Antibody Fv variants against the Dnt WIF domain

The target was the WIF domain of the tyrosine-protein kinase Dnt from Drosophila melanogaster. The site spanned helices, strands and loops, mixing hydrophobic and charged side chains with exposed backbone.

Target sequence: VFLNPVEVMRLLGVSAEVYYVREGHINNYALNFIVPVPANVKDISFTWQSLAGRGLPYSINVVSSDQEVLPRPAINVSHSGEIPTTIQTWSIALKCSGLKAAEVDVTVSLEVVLNRSLNNVTHLVFRRKKIC

Starting Fv: VH: QVQLVQSGAEVKKPGSSVKVSCKASGYTFTEYPMHWVRQAPGQGLEWIGVILLFLDITAYNQKFKGRATITADKSTSTAYMELSSLRSEDTAVYYCARGEGLYSYYLSTLGVWGQGTLVTVSS VL: QIQLTQSPSSLSASVGDRVTITCSASSSVYYMYWYQQKPGKAPKAWIYKTSNLESGVPSRFSGSGSGTDYTLTISSLQPEDFATYYCQQQEKLHWTFGGGTKVEIK

Co-folded model of the target and the binder:
Amino acid sequence: VFLNPVEVMRLLGVSAEVYYVREGHINNYALNFIVPVPANVKDISFTWQSLAGRGLPYSINVVSSDQEVLPRPAINVSHSGEIPTTIQTWSIALKCSGLKAAEVDVTVSLEVVLNRSLNNVTHLVFRRKKIC
Amino acid sequence: QVQLVQSGAEVKKPGSSVKVSCKASGYTFTEYPMHWVRQAPGQGLEWIGVILLFLDITAYNQKFKGRATITADKSTSTAYMELSSLRSEDTAVYYCARGEGLYSYYLSTLGVWGQGTLVTVSS
Amino acid sequence: QIQLTQSPSSLSASVGDRVTITCSASSSVYYMYWYQQKPGKAPKAWIYKTSNLESGVPSRFSGSGSGTDYTLTISSLQPEDFATYYCQQQEKLHWTFGGGTKVEIK
Repeated sequence: VFLNPVEVMRLLGVSAEVYYVREGHINNYALNFIVPVPANVKDISFTWQSLAGRGLPYSINVVSSDQEVLPRPAINVSHSGEIPTTIQTWSIALKCSGLKAAEVDVTVSLEVVLNRSLNNVTHLVFRRKKIC
Repeated sequence: QVQLVQSGAEVKKPGSSVKVSCKASGYTFTEYPMHWVRQAPGQGLEWIGVILLFLDITAYNQKFKGRATITADKSTSTAYMELSSLRSEDTAVYYCARGEGLYSYYLSTLGVWGQGTLVTVSS
Repeated sequence: QIQLTQSPSSLSASVGDRVTITCSASSSVYYMYWYQQKPGKAPKAWIYKTSNLESGVPSRFSGSGSGTDYTLTISSLQPEDFATYYCQQQEKLHWTFGGGTKVEIK
């Protein structure tokens, strides 16, 4: 799971990639980063791919800390399914209500099931601060 | 107690390079951004750039892109700023400063500053 | 990059005067930040997110504004307020400072 250079440019104004997980390694420093979402940016995206030779079961939950300022974010992939073996980019719409200006925390929770018989669930939390 | 201690003053010839160090203590070095700001004698503040230590991402003021390089050594909690192709107008006090946002660069100030490093460029 | 123009570049005022410093941005910004710097010292963070005072900043200071126009006001100038004040913007990772306003006490 990572942010591609187009997304990093939209959010941070630099050309780079941000990897959260690469070849099974979790980058806890990247996960701790609260990514700013400027007022003029209306969505955020993530890129993923399973390298396990098969799809990996997942579930996604997205929470806004202030539903009056930033109503429930809309995701363009199923809240559960399998991470594909081919590269895919998906997005979350962050539409401010326009009722007032505020900073809103957006928490994206991703659970990936590696082995059901061992109950191994990897929990990834991506943190965003949307300017409304 | 959060502290940023910079390397000592330097005198350089035009065309050379300078590398200023900034050793951090009293906090977890990789959790906060590190900025570099300079001030020429009698002049205002000028932002040079930033390193997001938790991501190893750098950004630069366009004026310094191509000449400035910001790096860090996480094992020694030390940030560096290198400026190449020095000219007399690069004579300034160079500051490192920590952004106050935990794992963030946005919506916060530069709350902790180093003591400054005078770089004098003269022929 | 967003340019910040401070006005005035310098001023002299008496103790007790109301002082207003302006900062104009070349394009809209969401928040303005302010720093105080005394001669020979590193800058100090002073006001964040337009109107919030940093810890230890006297209540005679205030910040306001939106869009392209922002102000720092000192309601009753004190001798310790002699300093240069800088505005600063943070749109994305491309920060800029204003040129500074030097406040001198008569």

All structures and binding effects here were predicted computationally, and none was measured. Binder residues are marked HC (heavy chain) or LC (light chain), and unmarked residues are the target's. Numbering is sequential along each chain and follows no antibody scheme. Each variant was made from the working design, meaning the best one so far.

The first variant combined HC F29L, HC Y105A and LC H94R. HC Phe29 had no stable contact, HC Tyr105 in CDR-H3 lay against Leu12 and Pro36, and LC His94 in CDR-L3 touched Gly13. The change was predicted to enhance affinity, and this became the working design. HC Ala105 met Phe33, LC Arg94 grazed Met9 and Gly13, and HC Leu29 stayed clear. HC Tyr106 now reached Leu12 and hydrogen-bonded to the Leu11 backbone, while LC Lys92 bonded to the Arg10 backbone. Removing a bulky ring may have let these neighbors settle, though no substitution was tested alone.

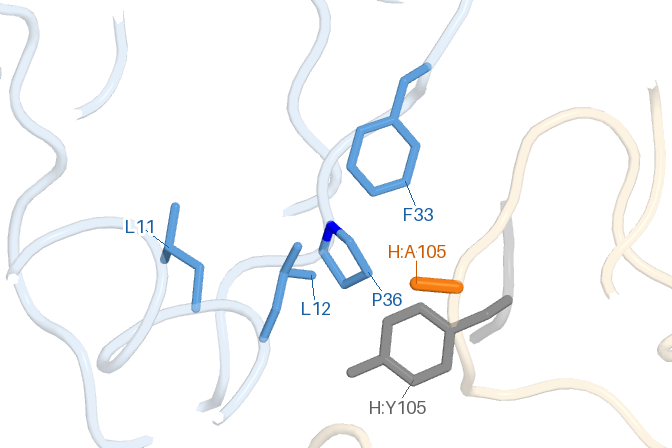
HC Y105A near Leu12, Phe33 and Pro36, with the old side chain gray, the new one orange and target residues blue. Throughout, dashed lines are the polar contacts of just the one model drawn; the text goes by what most predictions agree on, which may be fewer bonds.

Next, HC A105M, HC L107W and LC K92T replaced the alanine on Phe33, a leucine on Ile131, and the lysine that bonded to Arg10 while lying along Leu12, Gly13 and Pro38. This binder was expected to attach far less firmly. It could not be placed reliably, so crowding by the larger CDR-H3 residues was only a guess.

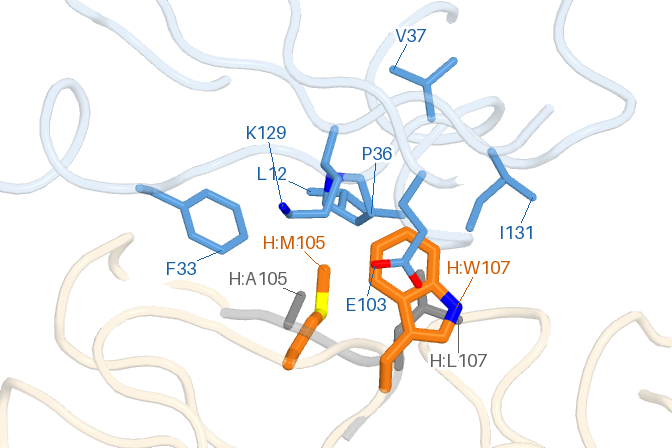
HC L107W and HC A105M near Phe33, Pro36 and Ile131.

HC L107Y, LC K92G and LC R94H changed the same leucine and lysine, plus the arginine grazing Met9 and Gly13. They greatly weakened the predicted association. No dependable pose emerged to explain why.

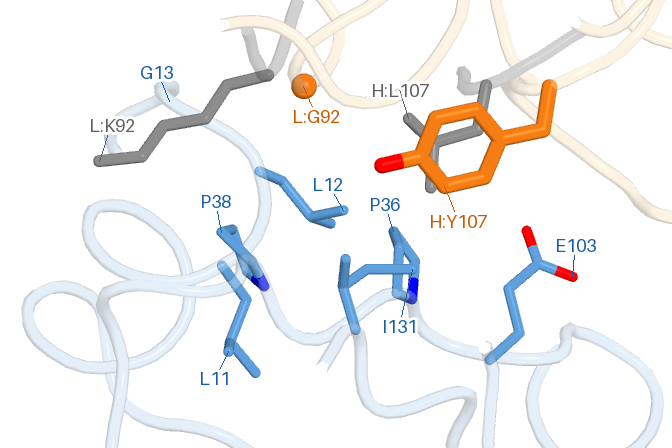
LC K92G and HC L107Y near Leu12, Pro38 and Ile131.

HC Y106F, LC L93M and LC R94H followed. Besides its Leu11 bond, HC Tyr106 touched Leu12 and Pro36, while LC Leu93 covered Leu12 and Val14. The variant underperformed the working design in the prediction. HC Phe106, lacking the hydroxyl, kept only Pro36. LC Met93 retained a backbone bond to Leu12 but packed only against Val14, and LC Lys92 released Arg10. A new bond from LC His94 to the Gly13 backbone apparently did not compensate.

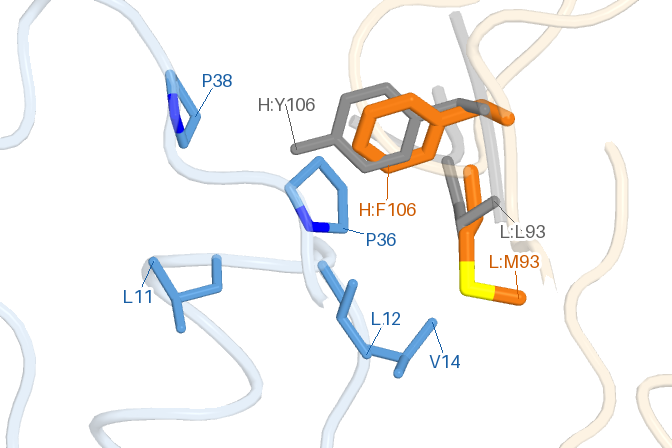
HC Y106F and LC L93M near Leu11, Leu12, Val14 and Pro36.

LC K92M and LC R94Q removed the positive charges beside Arg10 and Gly13. The pair was computed to reduce affinity. LC Gln94 still brushed Gly13, and LC Met92 kept the lysine's packing but could not bond to Arg10. Shape alone seemed insufficient here, plausibly because backbone carbonyls at a helix end favor a positively charged donor.

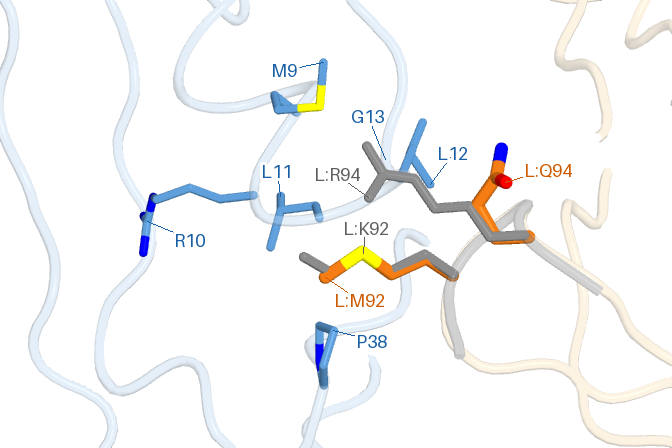
LC K92M and LC R94Q near Arg10, Leu12 and Gly13.

HC F54Y, LC Y30L and LC R94V altered a CDR-H2 ring on Phe33, the arginine by Gly13, and a CDR-L1 tyrosine that touched Ala39 and Ile131 and bonded to the Cys132 backbone. The binder was predicted to hold less firmly. HC Tyr54 shifted to Tyr29, LC Leu30 kept only Ile131, and LC Val94 lost contact. Losing the light-chain tyrosine's reach and hydroxyl probably contributed.

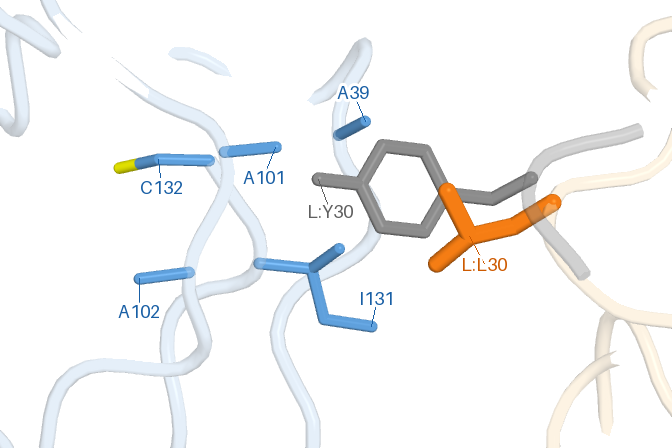
LC Y30L near Ala39, Ile131 and Cys132.

HC L102G and HC A105S replaced a leucine without a regular partner and the alanine on Phe33. The modelled association hardly changed, and the working design was kept. HC Gly102 skimmed Phe33 and HC Ser105 skimmed Ile34. HC Tyr106 lost Leu11 and Leu12, perhaps offset by new heavy-chain packing against Tyr29 and Val14.

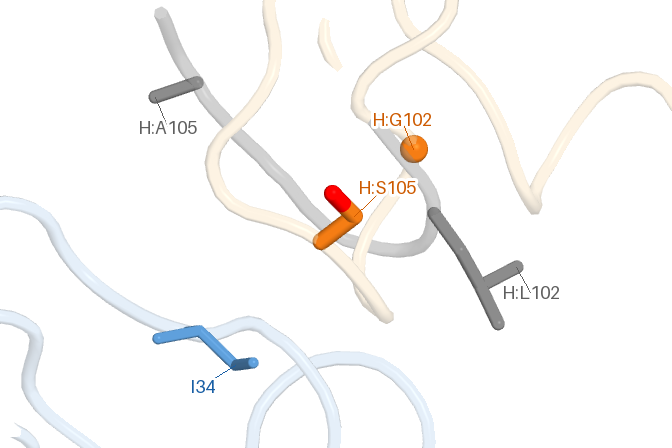
HC A105S and HC L102G near Ile34, with the earlier binder superimposed.

HC A105L and LC K92I put branched hydrophobic residues in place of the alanine on Phe33 and the lysine bonded to Arg10. The variant was predicted to underperform the working design. HC Leu105 added Leu12, but HC Tyr106 lost Leu11 and Leu12, and LC Ile92 lost Arg10 and Pro38. The extra packing seemingly did not repay the missing hydrogen bonds.

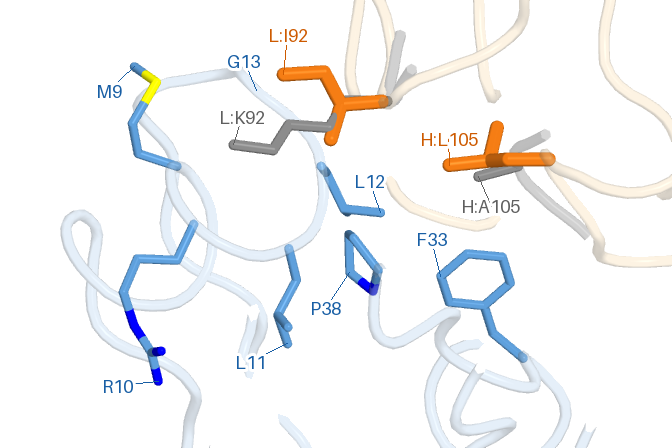
LC K92I and HC A105L near Arg10, Leu12 and Phe33.

HC F54I and LC K92Y exchanged the ring on Phe33 and that same lysine. Computed affinity fell. HC Ile54 touched Tyr29 and Phe33, and LC Tyr92 added Leu11 packing and a hydrogen bond to Asn40. The bonds to the Arg10 and Leu11 backbone disappeared, however, possibly because the new ring intruded on HC Tyr106.

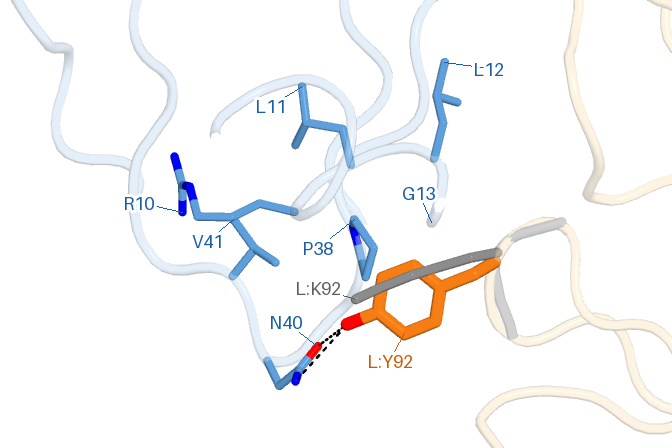
LC K92Y near Arg10, Leu11, Pro38 and Asn40.

LC K92Y was then paired with HC Y106L, replacing the side chains bonded to Arg10 and Leu11. The binder was expected to attach less firmly. LC Tyr92 again reached Asn40, but HC Leu106 held only Pro36, and LC Leu93 lost both its bond and its packing with Leu12. This suggested a looser grip on the whole helix end.

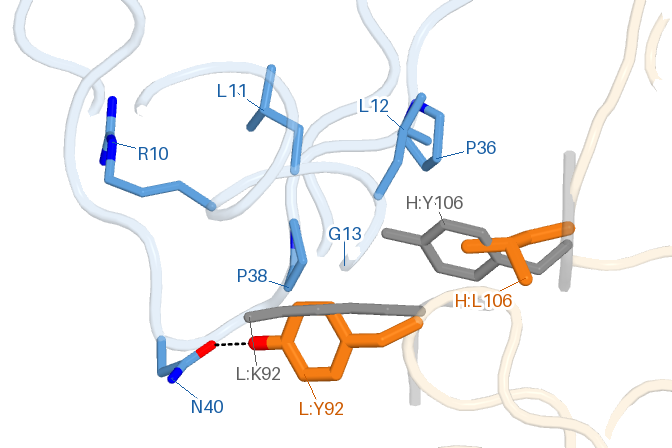
LC K92Y and HC Y106L near Leu11, Leu12, Pro36 and Asn40.

HC L107M and LC R94K were conservative substitutions of the leucine on Ile131 and the arginine by Met9 and Gly13. They weakened the predicted association. HC Met107 added Lys129 and LC Lys94 grazed Gly13, while HC Tyr106 lost Leu11 and Leu12. That indirect loss may have mattered, although it had been tolerated in the HC L102G variant.

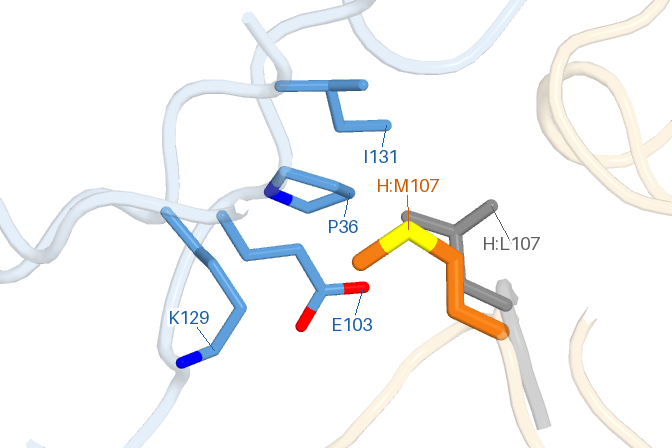
HC L107M near Lys129 and Ile131.

HC Y103F, LC K92W and LC R94Q changed a tyrosine that touched Asn32 and paired its backbone with Ile34, along with the basic residues by Arg10 and Gly13. The prediction put this variant far below the working design. With no trustworthy pose, the cause remained unclear.

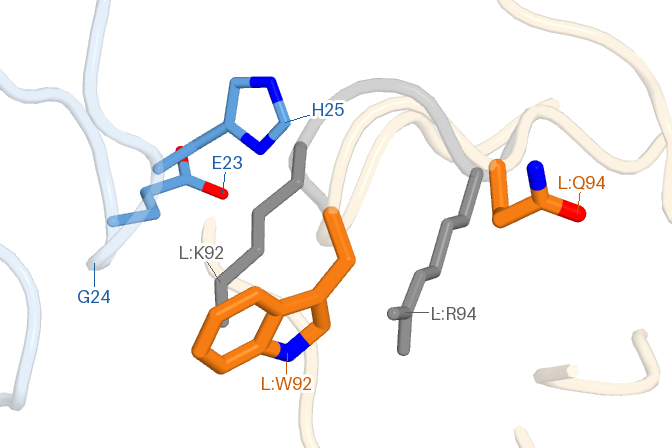
LC K92W and LC R94Q near Glu23, Gly24 and His25, with the earlier binder superimposed.

HC S104F, HC Y106M and HC L107G replaced a serine brushing Phe33, the tyrosine bonded to Leu11, and the leucine on Ile131. The set was modelled as affinity-reducing. HC Phe104 met Ile34, HC Met106 lay against Pro36 and Ile131, and HC Gly107 made no lasting contact. The Leu11 and Arg10 bonds were lost, which may have outweighed gains around Asn27 and Tyr29.

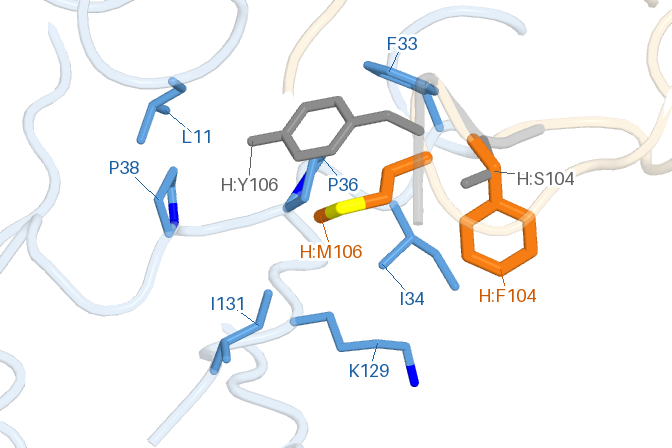
HC Y106M and HC S104F near Leu11, Ile34, Pro36 and Ile131.

HC E100R and LC K92R reversed the charge of a CDR-H3 residue without stable contacts and lengthened the side chain bonded to Arg10. The binder was predicted to attach far more firmly and became the working design. LC Arg92 kept the lysine's contacts and also bonded to Asn40, as a guanidinium group can serve several acceptors. HC Phe54 gained Tyr29 and HC Ile57 gained Val14. HC Arg100 found no partner, though a longer-range electrostatic effect was possible, so the credit could not be divided.

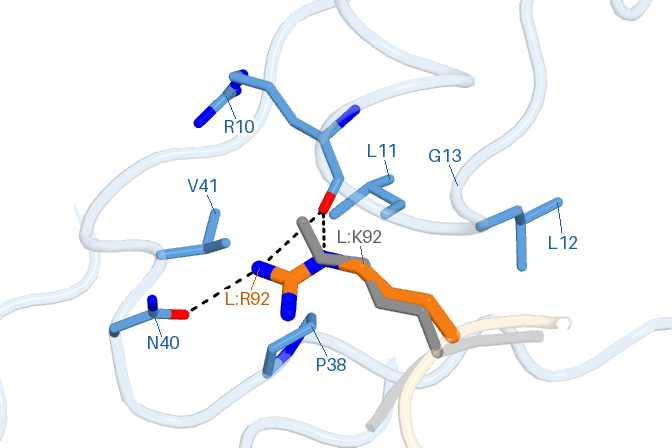
LC K92R near Arg10, Pro38 and Asn40.

HC A105S, LC R92K and LC R94H came next. By now HC Ala105 touched Lys129, LC Arg92 bridged Arg10 and Asn40, and LC Arg94 bonded to the Gly13 backbone. The variant was predicted to perform like the working design and was not adopted. HC Ser105 grazed Phe33, LC Lys92 kept Arg10 and Leu12, and LC His94 preserved the Gly13 bond. The Asn40 bond thus seemed dispensable, hinting that HC Arg100 had contributed to the preceding gain.

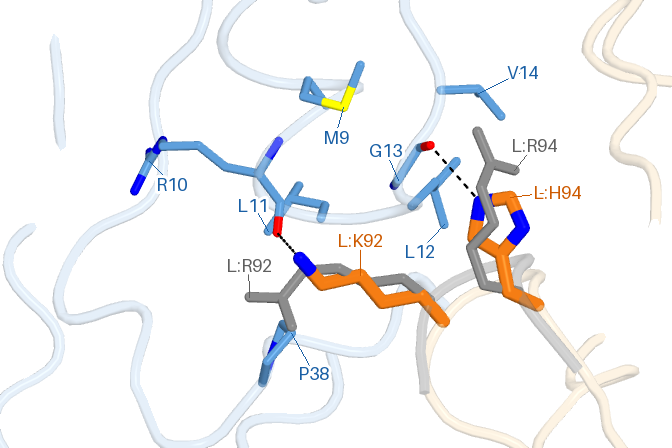
LC R92K and LC R94H near Arg10, Leu12 and Gly13.

LC R92G and LC R94H replaced the same arginines, bonded to Arg10, Asn40 and Gly13. They sharply weakened the computed association. LC Gly92 scarcely reached Leu12, and LC His94 only brushed Gly13 and Val14. Since the histidine had just been tolerated, losing the side chain at LC 92 was the likelier cause.

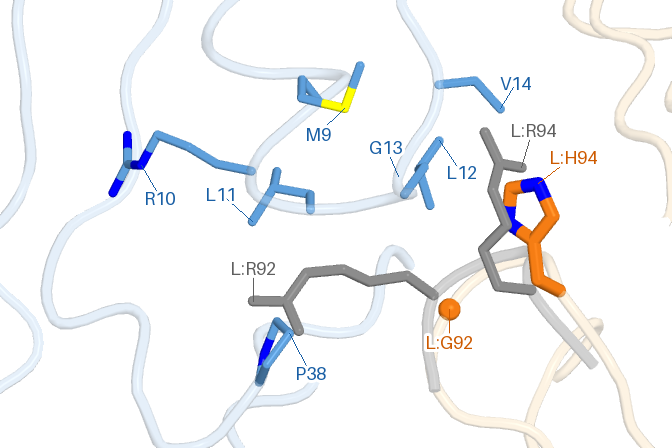
LC R92G and LC R94H near Arg10, Leu12, Gly13 and Val14.

HC L55F and LC R92K changed a CDR-H2 leucine on Ala30 and Phe33 and the arginine bridging Arg10 and Asn40. The pair was predicted to enhance affinity and was carried forward. HC Phe55 kept the leucine's partners and extended to Leu12, Val18 and Val35, whereas LC Lys92 retained only packing against Leu12 and Gly13. Fuller coverage of the hydrophobic patch was a plausible reason, although HC L55F was not tested alone.

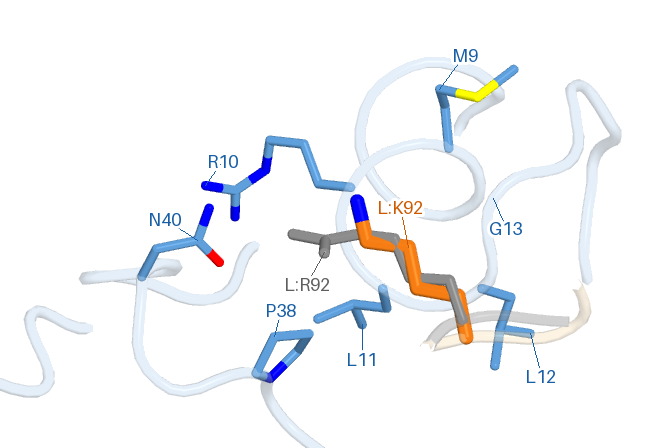
LC R92K near Arg10, Leu12, Gly13 and Asn40.

That variant was the best overall, predicted to bind far better than the start. It carried HC F29L, HC L55F, HC E100R, HC Y105A and LC H94R, with LC 92 back at lysine.

Final Fv: VH: QVQLVQSGAEVKKPGSSVKVSCKASGYTLTEYPMHWVRQAPGQGLEWIGVILLFFDITAYNQKFKGRATITADKSTSTAYMELSSLRSEDTAVYYCARGRGLYSAYLSTLGVWGQGTLVTVSS VL: QIQLTQSPSSLSASVGDRVTITCSASSSVYYMYWYQQKPGKAPKAWIYKTSNLESGVPSRFSGSGSGTDYTLTISSLQPEDFATYYCQQQEKLRWTFGGGTKVEIK

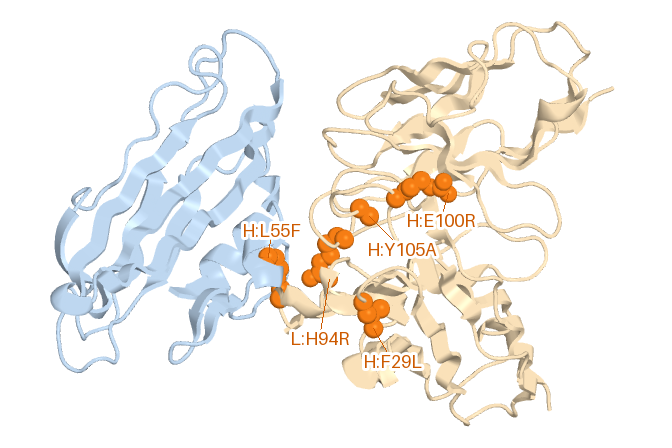
The final complex, with the target pale blue, the binder pale orange and side chains that differ from the start as orange spheres.

Overall, the predictions favored aromatic rings at HC 54 and HC 55 over the patch formed by Leu12, Val18, Tyr29, Ala30, Phe33 and Val35. Along Arg10 to Gly13 they favored lysine or arginine at LC 92, leucine at LC 93 with its backbone bonded to Leu12, and a donor such as arginine or histidine at LC 94. LC Tyr30 held Ala39, Ile131 and Cys132, while Glu103 took a hydrogen bond from LC Tyr31 and a salt bridge from LC Lys49, neither of which was varied. In CDR-H3 the best designs had arginine at HC 100, a small residue at HC 105, tyrosine at HC 106 and leucine at HC 107, though none of these kept a firm contact in the final model, where HC Tyr103 met Asn32 and Arg127.

The predictions disfavored every variant that put an uncharged residue at LC 92 or replaced LC Tyr30, HC Phe54, HC Tyr106 or HC Leu107. Because substitutions always came in groups, these were trends, and the best supported was to keep a long, positively charged side chain at LC 92.